Nanobody substitutions against a VOC family protein

The target is a VOC family protein from Alphaproteobacteria.

Target sequence: MGEGTHVAFRVENRAMVHAFHAAGLRAGGKDNGAPGLRPRYGASYYAAFILDPDGINVEAVCYAMEEPSASVDGDAP

Starting nanobody, numbered sequentially along the chain: DVQLVESGGGLVQAGGSLRLSCAASGFGSSSSAVYWGRQAPGKGREWVSFIIIRIGAEAYASSVKGRFTISRDNAKNTLYLQMNNLKPEDTALYYCAKNNSGFFSYSDISWGQGTQVTVSS

The two are predicted to dock like this:
Amino acid sequence: MGEGTHVAFRVENRAMVHAFHAAGLRAGGKDNGAPGLRPRYGASYYAAFILDPDGINVEAVCYAMEEPSASVDGDAP
Amino acid sequence: DVQLVESGGGLVQAGGSLRLSCAASGFGSSSSAVYWGRQAPGKGREWVSFIIIRIGAEAYASSVKGRFTISRDNAKNTLYLQMNNLKPEDTALYYCAKNNSGFFSYSDISWGQGTQVTVSS
């Protein structure tokens, strides 16, 4: 049940993404992607993923920018 | 669309306890996260705690871990925050919030109006 299902929710900052991931592991979920940037989804897309016991992929995401390098590169899409 | 109503705030001495309640018209059946945030006078908004409904995961900001406990009652659509060993720096407007679910959907956070907690030393 729930295999291949993906649910996501937005959090305010990267600390909440880390808190989500740690809490998910503690609650018996399985690591499916540690907190970090996911450039394929956007330059500032910062997310973590937990598989719940039913195999559902649960994601927390925030949109935070890493300013110094991103500003230089941001002139080119 | 979702109404969030906080209650349980008040004036309390340092070391004391309060239990905040957040009544909602609905947290949804899946994919929702619900949380408590706070804003102290002259400061930015700070997250406090949240529950990820789907997996029952509970998380806390380091400043409140070990002192605050988040919980919910699905039957009553109510979120709780038990606050123990309160400190003056916990003084803030406390509000509950709900993230709407959906992959890549950027539904805004639904916010409550807040309940004031004041901790005197």

However plausible, the structures and binding effects described here are computed predictions, not measurements.

1. What does Ser31→Arg + Glu58→Thr do to the starting nanobody? Predicted binding is about the same, so the starting design remains the current lead. In CDR1, Ser31 has no steady contact, and arginine only grazes target Val7 and Phe9. In CDR2, position 58 trades a faint touch on target Ala23 for a backbone hydrogen bond to target Arg26, with no net benefit.

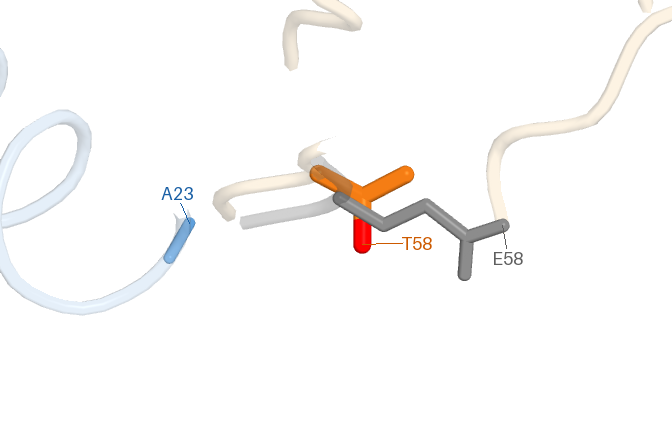
Glu58→Thr is shown near target Ala23, with the old side chain gray, the new one orange and the target in blue. The close-ups each come from a single predicted structure, whose polar contacts are dashed; a bond that most other predictions lack is treated as absent in the text.

2. How does Ile53→Thr + Phe103→Ser fare? It is superior by the score and becomes the current lead. Neither residue at 53 steadily contacts the target, while position 103 in CDR3 shifts from brushing target His6 and Ala8 to brushing Ala8 and Arg10. Elsewhere, binder Arg45 gains a salt bridge to target Glu12, and binder Arg54 and Ser101 reach target Val58 and Val7, respectively, although binder Asn99 loses its packing against target Phe9. Removing two little-used hydrophobic side chains may help indirectly, but neither substitution is tested alone.

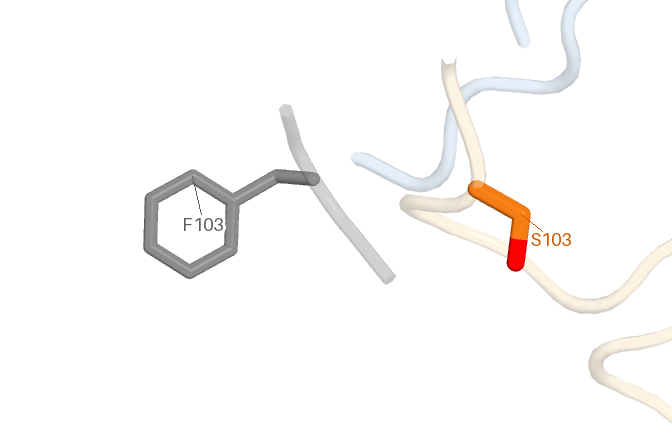
Phe103→Ser is shown with the old binder laid onto the new pose and no target residue near enough to draw.

3. Does Glu58→Ala + Ser103→Asn make a difference? The pair is predicted to be harmless but no improvement, and is not kept. Like threonine before it, Ala58 makes a backbone hydrogen bond to target Arg26, which suggests that this bond needs no particular side chain. Asn103 only skims target Arg10, and binder Ile55 moves from target Asp52 to Val58.

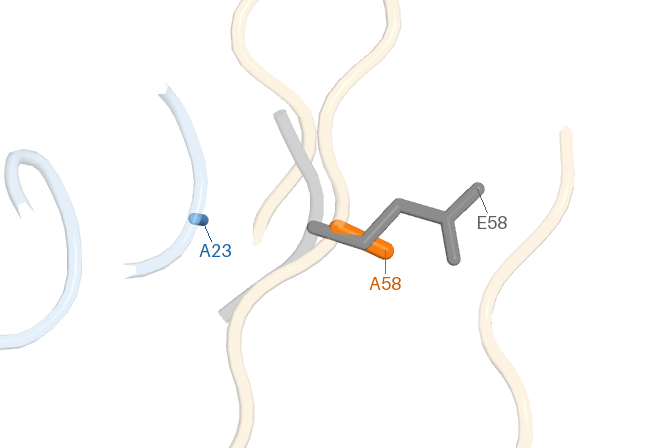
Glu58→Ala is shown beside target Ala23.

4. What follows from Ile52→Trp + Ser101→Tyr + Gly102→Val? Predicted binding is weaker, and the current lead stands. In that lead, Ile52 rests against target Phe9 and Phe20, Ser101 lies against target Val7 and Phe9, and Gly102 bonds backbone to backbone with target Ala8. The variant cannot be placed reliably, so its contacts are unknown. All three substitutions add bulk where the chains already meet, making crowding a reasonable guess.

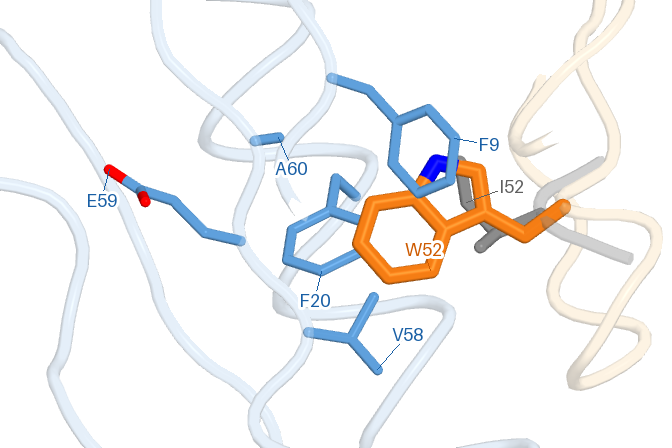
Ile52→Trp is laid onto the earlier pose, among target Phe9, Phe20, Val58, Glu59 and Ala60.

5. Where does Ala57→Trp + Glu58→Gln leave the design? It is inferior by the score and is set aside. Ala57 had sat against Ala23 in a target helix, with Glu58 just reaching the same residue. No dependable pose emerges for the variant. Since position 58 has tolerated two other side chains, the large tryptophan is the likelier cause.

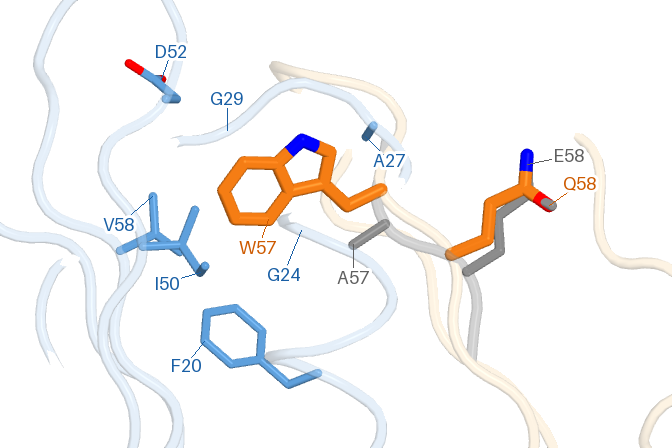
Ala57→Trp + Glu58→Gln is shown with target Phe20, Gly24, Ala27, Gly29, Ile50, Asp52 and Val58.

6. What is the effect of Ser31→Arg + Phe50→Pro + Ile55→Leu? This step is predicted to be very harmful and is dropped. Beforehand, Ser31 grazes target Phe9, Phe50 covers target Met16, Ala19 and Phe20, and Ile55 leans on target Asp52. The variant's placement is uncertain. Proline is the main suspect, because it removes an aromatic ring from a hydrophobic helix face and can disrupt the binder's own strand.

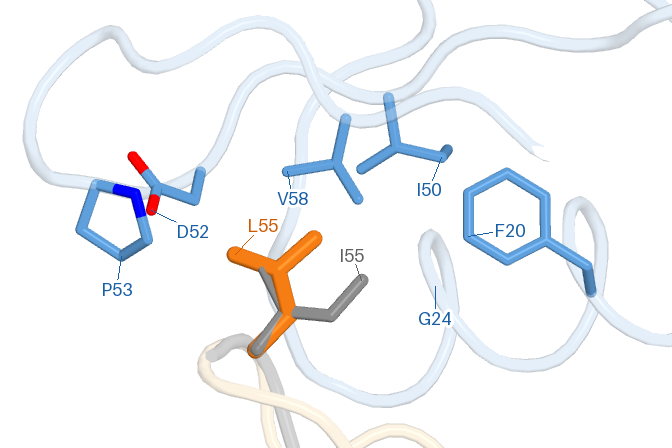
Ile55→Leu is laid onto the earlier pose, with target Phe20, Gly24, Ile50, Asp52, Pro53 and Val58.

7. How does Ser31→Asn + Asn99→Gln compare with the current lead? Predicted binding is stronger, and both substitutions are carried forward. Where Ser31 only brushed target Phe9, Asn31 settles against target Val7. Gln99 keeps the hydrogen bond to the backbone of target Arg10 and adds packing against target Phe9 and Arg10. Binder Glu58 also gains a backbone hydrogen bond to target Arg26. Slightly longer polar side chains seem to reach this target strand better, though the credit belongs to the pair.

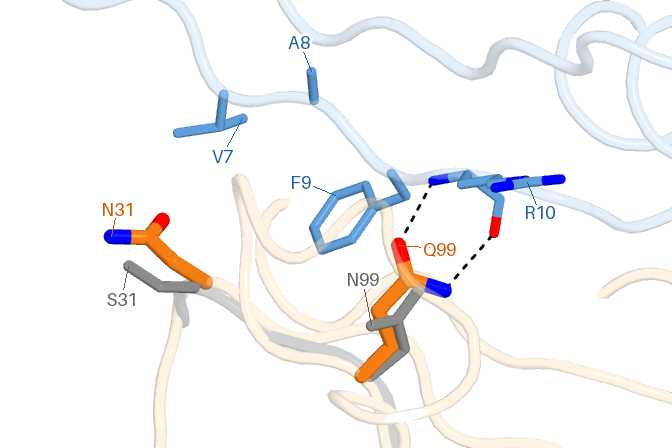
Ser31→Asn + Asn99→Gln is shown along target Val7, Ala8, Phe9 and Arg10.

8. What happens with Ser101→Ala + Tyr106→Pro? The variant is about level by the score, so the current lead stays. Ala101 gives up serine's hydrogen bond to the backbone of target Ala8, but keeps contact with target Phe9 and adds Val7. Pro106 loses tyrosine's contact with target Arg10, and binder Lys65 comes near the like-charged target Arg26. Neither lost interaction appears essential.

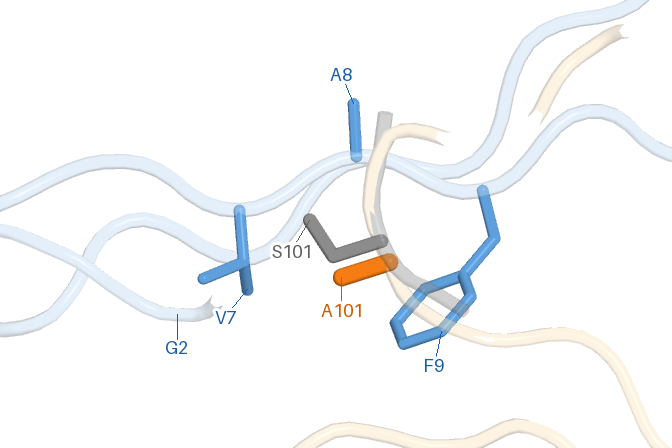
Ser101→Ala is shown with target Gly2, Val7, Ala8 and Phe9.

9. Does Arg54→Ile + Ser101→Gly alter predicted binding? It is essentially unchanged, and the pair is not adopted. Arg54 forms a salt bridge with target Asp52 and lies against target Ile56, whereas isoleucine contacts target Ile56 and Val58. Gly101 loses serine's hydrogen bond and only skims target Val7, Ala8 and Phe9. Hydrophobic contact at 54 may make up for the missing charge pair.

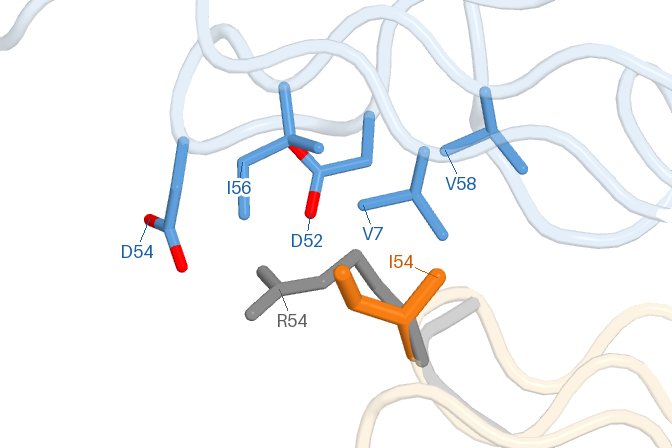
Arg54→Ile is shown with target Val7, Asp52, Asp54, Ile56 and Val58.

10. What comes of Ala59→Val + Gln99→Tyr? The result is far inferior by the score and is discarded. The pose shifts, and position 59 moves from target Ala19 to Phe20. Tyr99 loses glutamine's hydrogen bond to target Arg10 and merely grazes target Ala8 and Phe9. Binder Ile52 gains target Val58, but binder Glu58 and Ser101 lose their hold on target Arg26 and Phe9, respectively. Either larger side chain could be pushing the binder out of position.

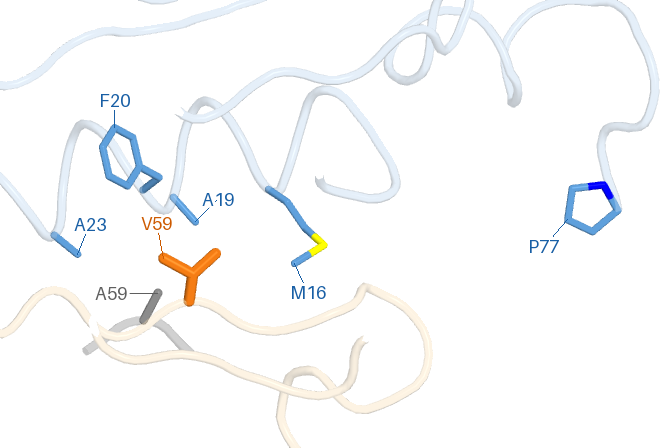
Ala59→Val is shown with target Met16, Ala19, Phe20, Ala23 and Pro77.

11. How does the design respond to Gly56→Trp + Phe104→Val? The pair is predicted to be harmful and is left behind. Despite its size, Trp56 only brushes target Ala27, as glycine did. Position 104 exchanges a light touch on target Ala8 for a backbone hydrogen bond to target Arg10, while binder Ser101 loses its bond to target Ala8. That bond was dispensable in steps 8 and 9, so the contacts do not readily explain the decline.

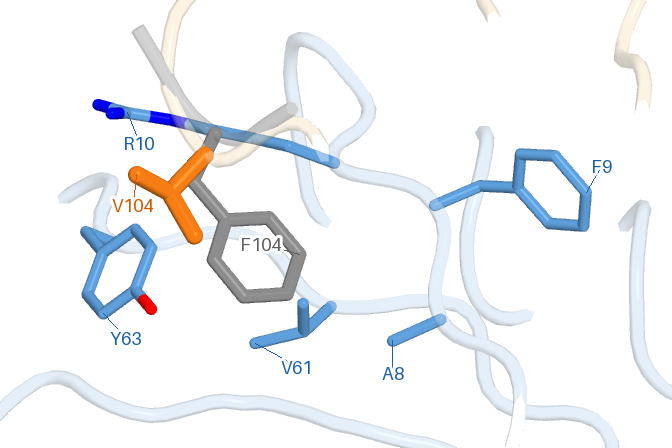
Phe104→Val is shown with target Ala8, Phe9, Arg10, Val61 and Tyr63.

12. What about Ala33→Lys + Ala59→Trp + Asn100→Ile? Predicted binding is much weaker, leaving the current lead in place. Ala33 and Ala59 had rested on target Phe9 and Ala19, respectively, with Asn100 just reaching Phe9. The variant has no trustworthy pose. Bulk at 59 may be the problem, consistent with step 10, but so may a charged lysine at a hydrophobic contact.

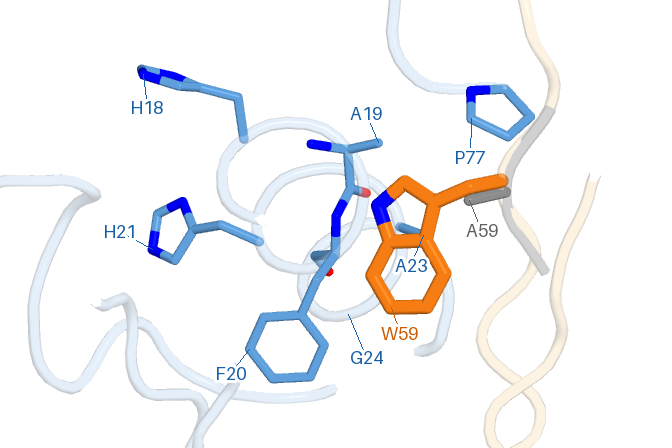
Ala59→Trp is laid onto the earlier pose, with target His18, Ala19, Phe20, His21, Ala23, Gly24 and Pro77.

13. How does Arg54→Tyr + Ser101→Arg + Gly102→Ala turn out? It is inferior by the score and is not retained. Tyr54 loses the salt bridge to target Asp52 and, unlike isoleucine in step 9, offers no firm packing in return. Arg101 only skims target Val7 and Ala8, without serine's hydrogen bond or its contact with target Phe9. The faint contact at 102 moves from target Ala8 to His6 and Val7. Loosening two sites at once may account for the loss.

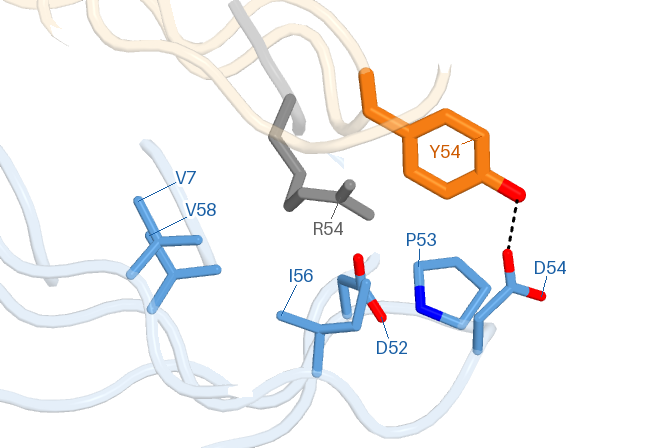
Arg54→Tyr is shown with target Val7, Asp52, Pro53, Asp54, Ile56 and Val58.

14. What does Ala57→Asp + Phe104→Leu bring? It is predicted to be very harmful, so the current lead holds. Asp57 keeps contact with target Ala23 and adds target Ala27 and a salt bridge to Arg26. Leu104 sits more firmly on target Ala8 than phenylalanine did and makes a backbone hydrogen bond to target Arg10, while binder Ser101 again loses its bond to Ala8. These mostly added contacts do not explain the result. One possibility is that partly burying aspartate against the helix costs more than the salt bridge repays.

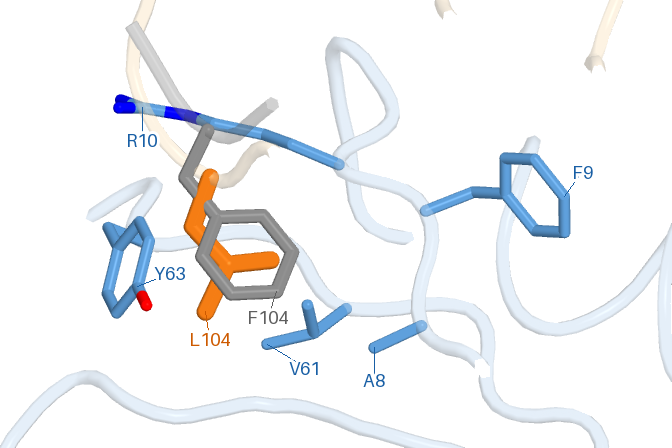
Phe104→Leu is shown with target Ala8, Phe9, Arg10, Val61 and Tyr63.

15. Where does Ala33→Met + Ile55→Leu + Ser107→Gly stand? Predicted binding is much stronger, making this the current lead. Met33 keeps alanine's contact with target Phe9 and extends to Val11. Whereas Ile55 leaned only on target Asp52, Leu55 also reaches target Phe20, Ile50 and Val58. Position 107 has no steady contact before or after, though neighboring binder Tyr106 now meets target Tyr63. Fuller hydrophobic packing probably drives the gain, but no substitution is isolated. Leucine's presence here also suggests that it was not the trouble in step 6.

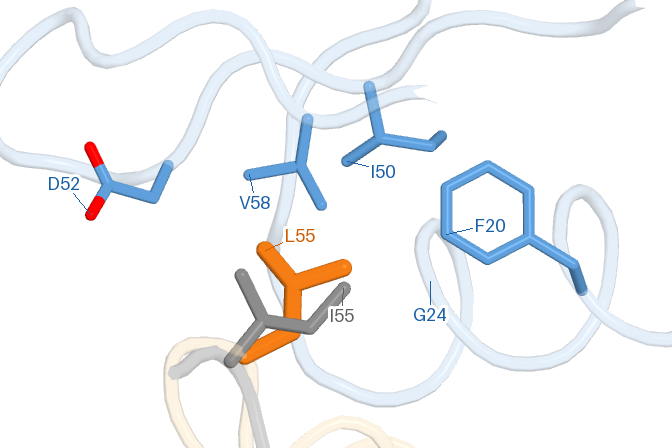
Ile55→Leu is shown with target Phe20, Gly24, Ile50, Asp52 and Val58.

16. What results from Ala57→Met + Ser105→Phe? The pair is inferior by the score and is not kept. Met57 spreads beyond target Ala23 to Phe20, Gly24, Ile50 and Val58, while binder Leu55 loses target Phe20, Ile50 and Val58. Phe105 lacks even serine's light touch on target Ala8. Methionine appears to displace leucine from the same patch, and a new salt bridge between binder Arg54 and target Asp54 does not rescue the design.

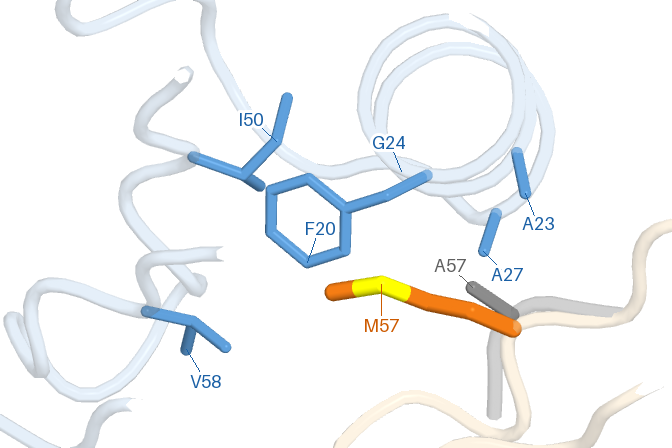
Ala57→Met is shown with target Phe20, Ala23, Gly24, Ala27, Ile50 and Val58.

The best design overall comes from step 15, with predicted binding much stronger than at the start and a confidently modelled interface. It carries Ser31→Asn + Ala33→Met + Ile53→Thr + Ile55→Leu + Asn99→Gln + Phe103→Ser + Ser107→Gly.

Final sequence: DVQLVESGGGLVQAGGSLRLSCAASGFGSSNSMVYWGRQAPGKGREWVSFIITRLGAEAYASSVKGRFTISRDNAKNTLYLQMNNLKPEDTALYYCAKQNSGSFSYGDISWGQGTQVTVSS

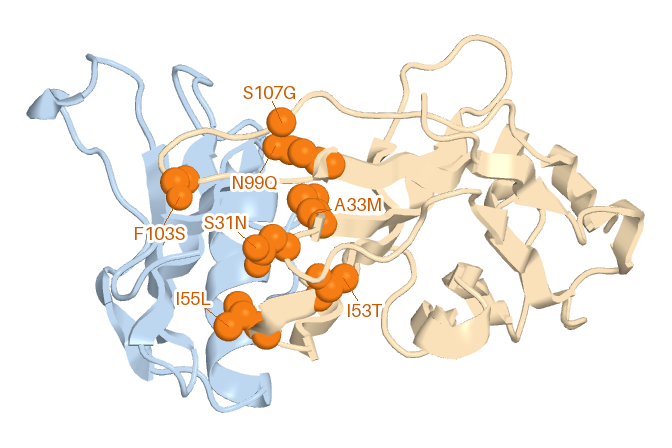
The whole final complex is shown with the target pale blue, the binder pale orange and the side chains that differ from the start as orange spheres.

Against this target, the predictions favor a closely fitted hydrophobic face. Binder Trp47, Phe50 and Ile52 together cover target Met16, Ala19, Phe20 and Phe9. Leucine at 55 reaches the patch formed by target Phe20, Ile50 and Val58, and methionine at 33 spans target Phe9 and Val11. Binder position 54 seems to accept either arginine, pairing with target Asp52, or isoleucine, packing nearby.

Along the target strand from His6 to Arg10, they favor modest side chains on the binder: asparagine at 31, glutamine at 99 to bond with the target backbone, and small residues at 101 and 102. Binder Phe104 meets target His6 and is best retained. Binder Tyr106 contacts target Phe9, Arg10, Val61 and Tyr63, although an earlier lead tolerated its loss, and positions 58 and 103 allow some variety.

The predictions argue against proline at binder position 50, bulk at 52 or 101, tyrosine at 54 or 99, and replacing the helix-facing alanines at 57 and 59 with larger or charged residues. Each of these warnings is inferred from substitutions made in combination.